# Substitutions in a minibinder against an HTH hxlR-type domain-containing protein

The target is a bacterial HTH hxlR-type domain-containing protein.

Target sequence: MEEKKSKKVSVKFMVEDIIGCKWSISILDLLNHGICRPGAMRREIDGLTTKVLNERLKKLLRYKIVIKHEYDEVPPRVEYKFTEFGTKFLRIVNEIQALQLEINPKEE

Starting binder sequence: GPPKDGALLLEIEDDEYYAVLYFDPDDKYIDLVKFKISKKKFEKLKKKVLKDGEVVEGEYGNPVYNLELTEDEVISIYNIITQ

Modelled complex:
Amino acid sequence: MEEKKSKKVSVKFMVEDIIGCKWSISILDLLNHGICRPGAMRREIDGLTTKVLNERLKKLLRYKIVIKHEYDEVPPRVEYKFTEFGTKFLRIVNEIQALQLEINPKEE
Amino acid sequence: GPPKDGALLLEIEDDEYYAVLYFDPDDKYIDLVKFKISKKKFEKLKKKVLKDGEVVEGEYGNPVYNLELTEDEVISIYNIITQ
């Protein structure tokens, strides 16, 4: 996908771009439940590689859905948190999960 | 052999050189931290990846140099990065 021309960003495209990537919804769900460190995210998602996690988090940063907090420690500690826009975006994720429960009410 | 619970990713972005280092067995250590590094350090680390790792295609068609690491290897690479 070529870089978006001006400052105009389509939310429809953003949703398609994020949802089309494996693990993106899962990562957002973990963040929503307070799992904010990349290492913890990787431990919660079987099959998630460091490369894929890095790519997913970079995309969420680029779309300004999350921000990164890097703590001044040795070695550094990193946490991700939702922006104000990101919490609004989360409504879409919550509806996806609600539909999943509607279709498969006993699946956990 | 010792488990490979860590990783090094090397990327070039906007003509800058980056190393992403991961190791977090119990939320205690390096945790997907991105370092801007010199070209000299990048080329040194790239040799390690070309020897023991892989080059994969990134999301935008860019090469990503990926190497899985043991704990001792993470420490060694961290020292190279921060030296």
């Amino acid at each position: 996908m070529e870089e978006k021309k001006s400052k105009k960003v389509s939310v429809k495209f953003m949703v398609e771009d994020i949802i089309g990537c494996k693990w993106s919804i899962s990562i957002l769900d973990l963040l929503n439940h307070g799992i904010c460190r990349p290492g913890a995210m990787r431990r919660e998602i079987d099959g998630l590689t460091t490369k894929v996690l890095n790519e997913r988090l970079k995309k969420l940063l680029r779309y300004k859905i999350v921000i990164k907090h890097e703590y001044d420690e040795v070695p550094p500690r990193v946490e991700y948190k939702f922006t104000e826009f990101g919490t609004k975006f989360l409504r879409i994720v919550n509806e996806i999960q609600a539909l999943q429960l509607e279709i498969n009410p006993k699946e956990e | 052999g010792p488990p490979k619970d860590g990783a090094l990713l090397l990327e070039i972005e906007d003509d800058e050189y980056y190393a992403v280092l991961y190791f977090d067995p119990d939320d205690k250590y390096i945790d997907l931290v991105k370092f801007k590094i010199s070209k000299k350090k990048f080329e040194k680390l790239k040799k390690k990846v070309l020897k023991d790792g892989e080059v994969v295609e990134g999301e935008y068609g860019n090469p990503v140099y990926n190497l899985e690491l043991t704990e001792d290897e993470v420490i060694s690479i961290y020292n190279i990065i921060t030296q």

All structures and changes in binding described here are computed predictions, unconfirmed by measurement.

1. Q: Suppose the binder takes E57R. Is that a predicted upgrade for binding? A: No, more of a wash, so the starting design remains the running best. On strand 4, either side chain only grazes target K51 and E55, which may be why reversing the charge matters so little.

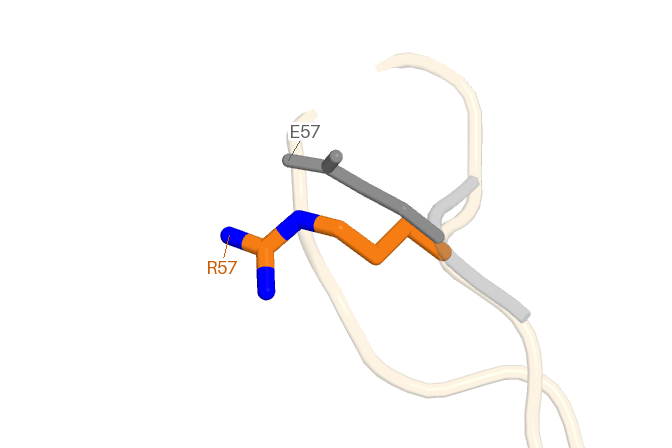
E57R is shown with the old side chain gray and the new one orange; target residues, blue in close-ups, are too distant to appear here. Throughout, dashed lines are the polar contacts of just the one model drawn; the description keeps to bonds found in a majority of the models.

2. Q: Is the A7T design a predicted improvement over the running best? A: Yes, and it is carried forward. On strand 1, alanine rests against target T50. Threonine preserves that packing and adds a hydrogen bond to the same residue, a likely source of the gain.

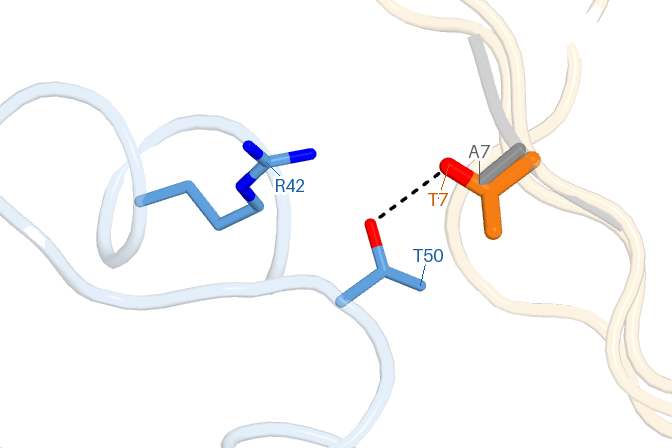
A7T is shown with target R42 and T50.

3. Q: Do E11A and V56S together make the modelled association more stable or less? A: Less stable, and both are dropped. Alanine loses the glutamate's hydrogen bond to target N54 and salt bridge with target K58, while serine gives up most of valine's packing against target K51. Binder Y29 gains a backbone hydrogen bond to target R37, apparently too little to compensate. Either substitution, or both, could be responsible.

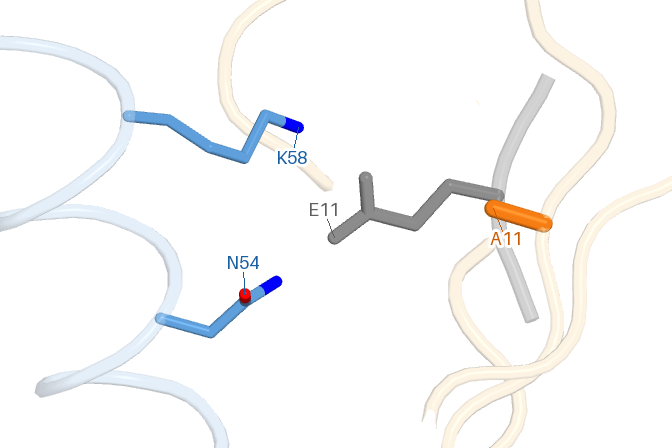
E11A is shown with target N54 and K58.

4. Q: Does V20H raise predicted binding? A: It doesn't; it lowers it. On strand 2, valine only brushes target N54, whereas histidine packs against it. However, binder E11 loses its hydrogen bond to that asparagine, and binder D24 its packing on target G39. The larger ring may disrupt better contacts than it supplies.

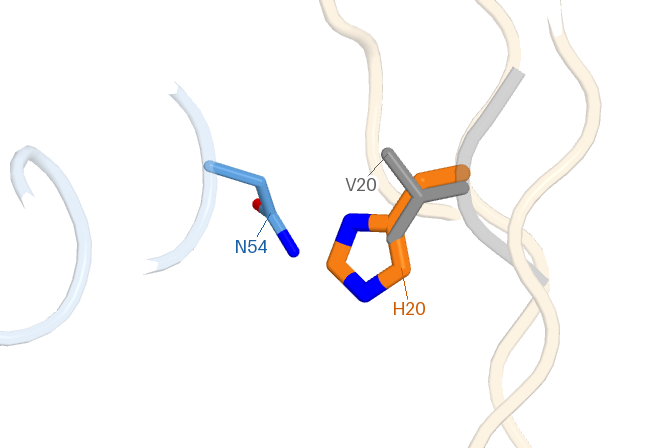
V20H is shown with target N54.

5. Q: How is predicted binding affected by I30T with E57Q? A: Negatively, so neither stays. The loop isoleucine lies against target P75, while threonine leaves that proline and merely skims target R37. Binder position 57 keeps its backbone hydrogen bond to target K51. Lost nonpolar packing seems the likelier cause, though the pair does not isolate it.

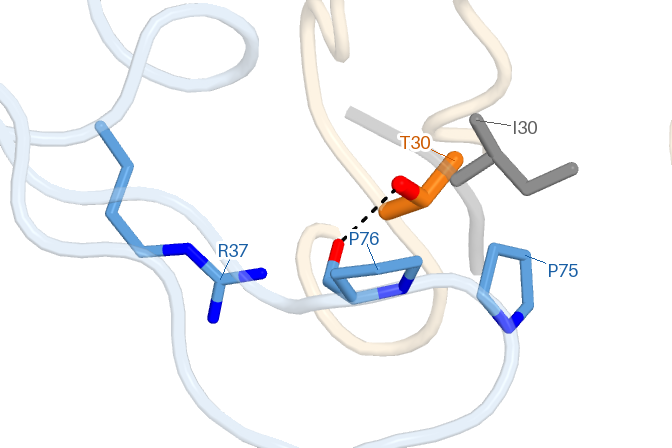
I30T is shown with target R37, P75 and P76.

6. Q: What is the verdict on Y60E: a help, a hindrance, or neither for predicted binding? A: Neither, really, and tyrosine stays. Its hydrogen bond to target R62 becomes a salt bridge, and neighbouring binder E59 gains another with target R56. Trading one polar contact for another may yield little, since charged groups pay to shed water.

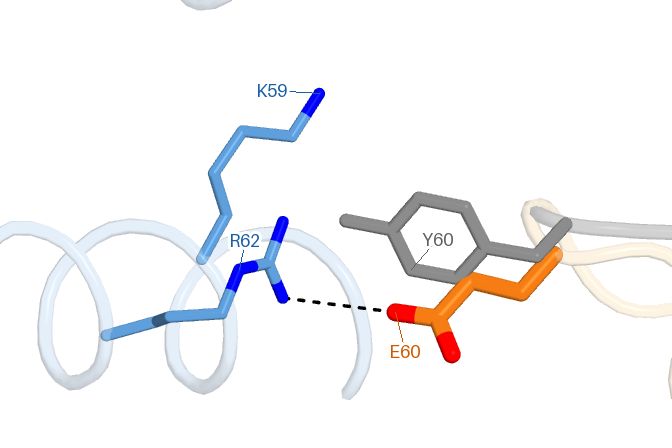
Y60E is shown with target K59 and R62.

7. Q: Suppose I75F is swapped in. Would that be an upgrade for binding? A: Yes, a predicted upgrade, and it joins the running best. On helix 2, isoleucine has no lasting target contact, but phenylalanine reaches target P75. Binder Y78 also gains packing on target P76, and binder D31 on target R37. Aromatic rings sit well against proline, which plausibly explains the benefit.

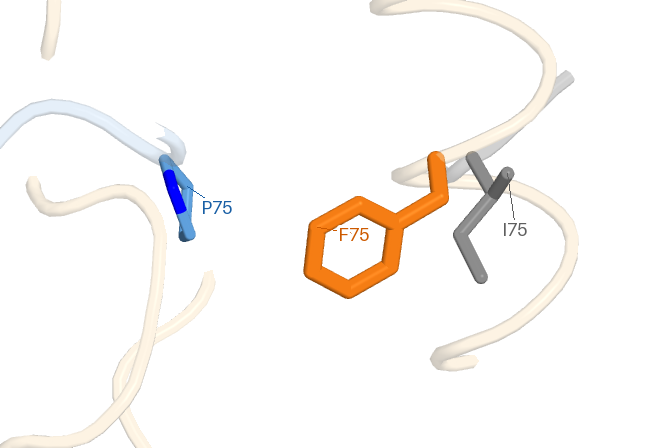
I75F is shown with target P75.

8. Q: Is the D31V design expected to improve on the running best? A: No, it is a large step backward. This loop aspartate packs against target R37 and P38, forms a salt bridge with the arginine, and hydrogen-bonds to the backbone of target G39. Valine touches target P75 instead, and its nonpolar side chain can replace neither polar bond.

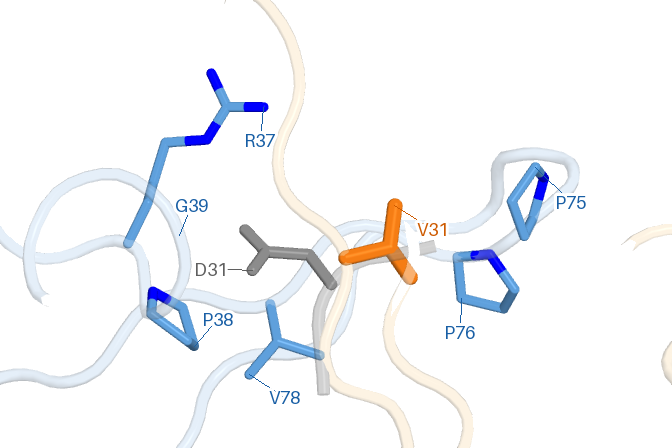
D31V is shown with target R37, P38, G39, P75, P76 and V78.

9. Q: Does L9A change the stability of the modelled association? A: Yes, it becomes far less stable. From strand 1, leucine spans target T50, K51 and N54. Alanine holds none of these contacts, probably because a single methyl group cannot reach across the gap.

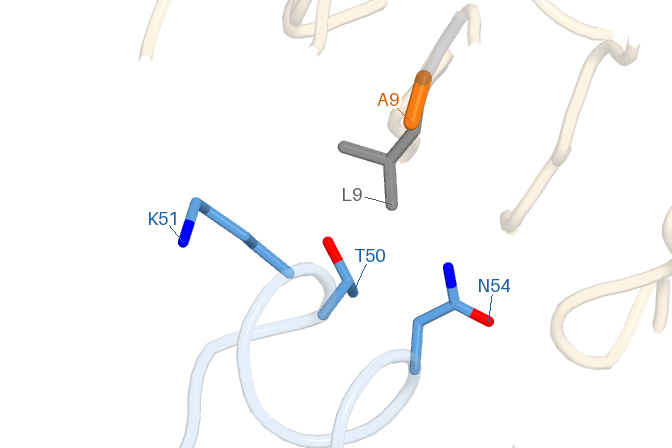
L9A is shown with target T50, K51 and N54.

10. Q: Does D5E with K48L raise predicted binding? A: It doesn't; binding is flat, and neither is kept. Neither original residue engages the target steadily. The new loop glutamate just brushes target R42, and the leucine on helix 1 stays out of contact. Binder Y78 shifts from target P76 to target P75, replacing binder F75 there, perhaps a roughly even exchange.

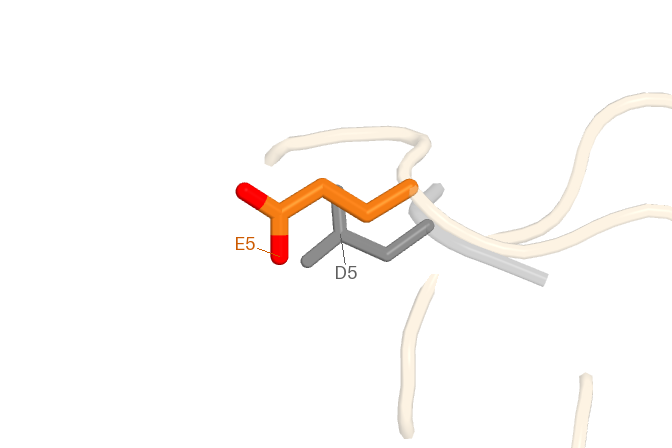
D5E is shown with no target residue near enough to draw.

11. Q: How does E59R affect predicted binding? A: Negatively, by a wide margin. Although close to the acidic target residues D17 and E55, this loop glutamate makes a salt bridge with target K59 and a backbone hydrogen bond to target E55. Arginine loses both and brings positive charge beside target K59 and R62, suggesting that repulsion replaces attraction. Binder E57 also loses its backbone bond to target K51.

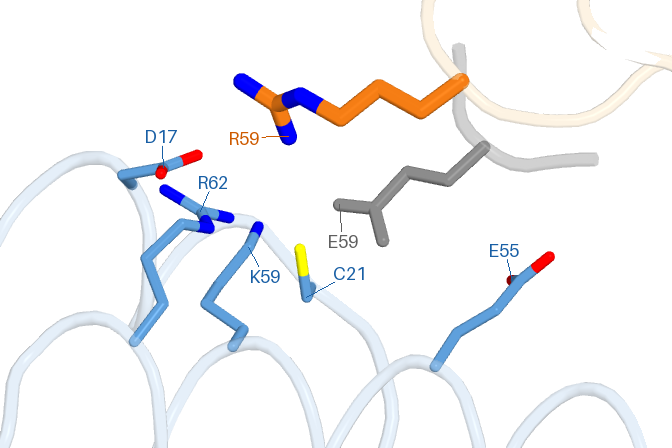
E59R is shown with target D17, C21, E55, K59 and R62.

12. Q: Are D26V and K34R together a help, a hindrance, or neither? A: A predicted help, and both are carried forward. Their own contacts do not explain it: binder position 26 still grazes target R43, and position 34 still holds a positive charge near target K58. The benefit may be indirect, as binder Y29 gains packing on target R37, while binder D31 adds packing on target R77 and a hydrogen bond to the backbone of target V78. Neither substitution can be credited alone.

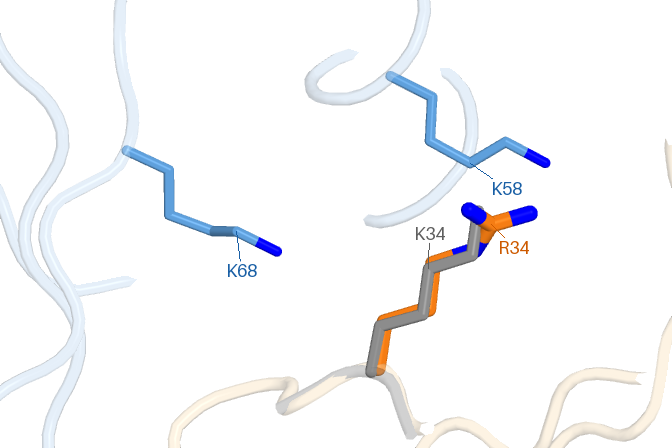
K34R is shown with target K58 and K68.

13. Q: Suppose D31V goes into this updated running best. Is it a predicted upgrade here? A: No, a large downgrade again. Aspartate now ties target R37, P38 and G39 to target R77 and V78, whereas valine scarcely reaches target P76 and V78. Binder D24 and Y29 also lose their hold on target R37, so the aspartate appears to organize the surrounding loop.

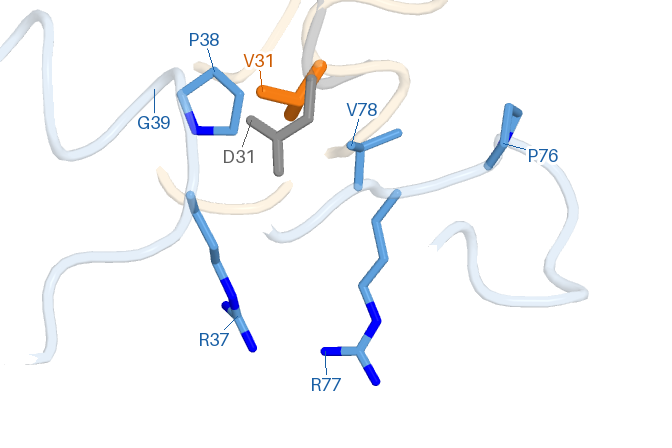
D31V is shown with target R37, P38, G39, P76, R77 and V78.

14. Q: Is the Y22W design an improvement in predicted binding? A: No, a step backward. Both rings pack from strand 2 against target G39, R42 and T50, and binder V64 even gains contact with target K51. The contacts leave this decline unexplained.

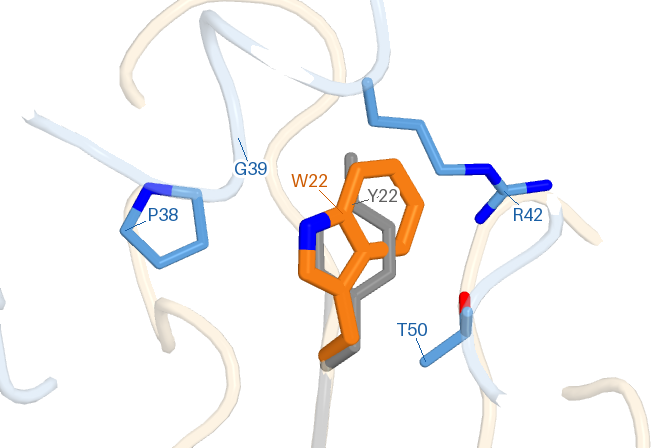
Y22W is shown with target P38, G39, R42 and T50.

15. Q: What does R34Y do to the stability of the modelled association? A: It makes it less stable, so arginine stays. On strand 3, tyrosine removes the like charge near target K58, hydrogen-bonds to that lysine, and packs against it and target N54. These changes look favorable and do not account for the result: extra contacts need not make a better design.

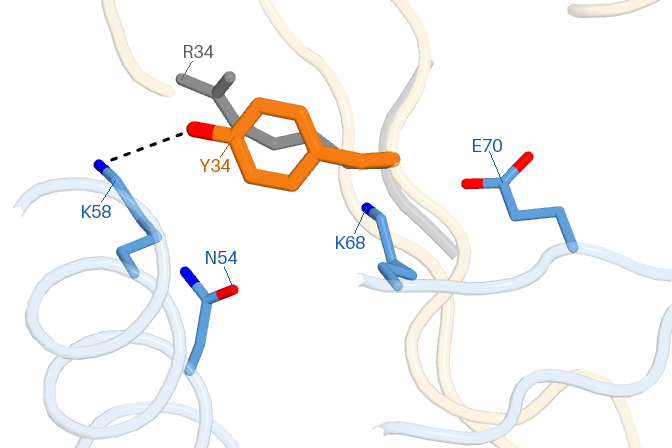
R34Y is shown with target N54, K58, K68 and E70.

16. Q: Does T7H with D31W raise predicted binding? A: It doesn't; it lowers it sharply. Histidine retains threonine's packing and hydrogen bond with target T50. Tryptophan loses the aspartate's salt bridge and hydrogen bonds, only skimming target P76 and V78. The resemblance to D31V points to binder position 31, though a cost from T7H cannot be excluded.

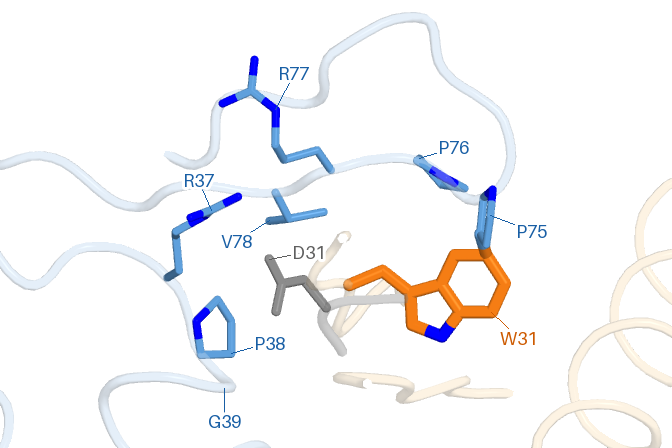
D31W is shown with target R37, P38, G39, P75, P76, R77 and V78.

17. Q: How is predicted binding affected by L32W? A: Very negatively. On strand 3, leucine nestles against target P38, L53 and N54. Tryptophan leaves all three and only grazes target V78, while binder D31 trades its hydrogen bond to that valine for a backbone bond with target P76. The double ring is probably too bulky for leucine's place.

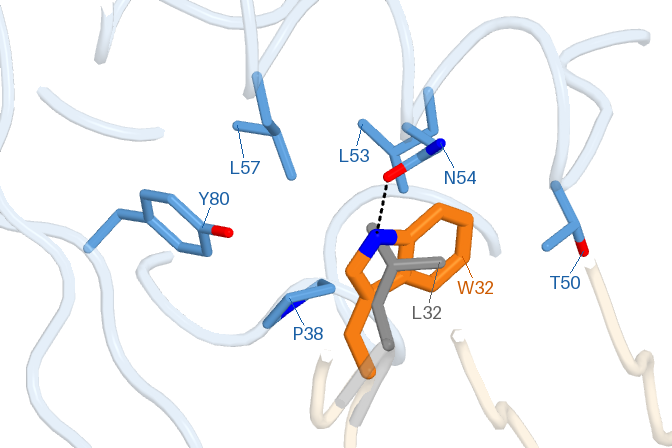
L32W is shown with target P38, T50, L53, N54, L57 and Y80.

The best design overall carries A7T, D26V, K34R and I75F, and is predicted to bind far better than the start, with a confidently modelled interface.

Final binder sequence: GPPKDGTLLLEIEDDEYYAVLYFDPVDKYIDLVRFKISKKKFEKLKKKVLKDGEVVEGEYGNPVYNLELTEDEVFSIYNIITQ

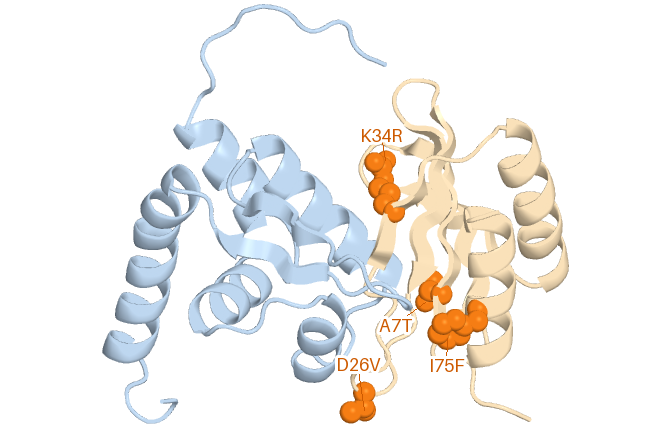
The final complex is shown with the target pale blue, the binder pale orange and the side chains that differ from the start as orange spheres.

The predictions favor acidic binder residues facing this target's basic side chains. The clearest cases are D31, which pairs with target R37 and bonds to the target backbone, and E59, which pairs with target K59. Binder E11 beside target N54 and K58 fits the pattern, though it is never changed alone.

For packing, the predictions favor leucine at binder positions 9 and 32 against the target helix bearing N54, tyrosine over tryptophan at 22, and phenylalanine at 75 against target P75. Threonine suits position 7, where it can hydrogen-bond to target T50. Support for binder I30 and V56, and for V26 with R34, comes only from paired substitutions.

The changes to avoid in the binder, according to the predictions, are a hydrophobic residue at 31, a positive charge at 59, a shortened side chain at 9, and the larger rings tried at 20, 22 and 32, along with tyrosine at 34.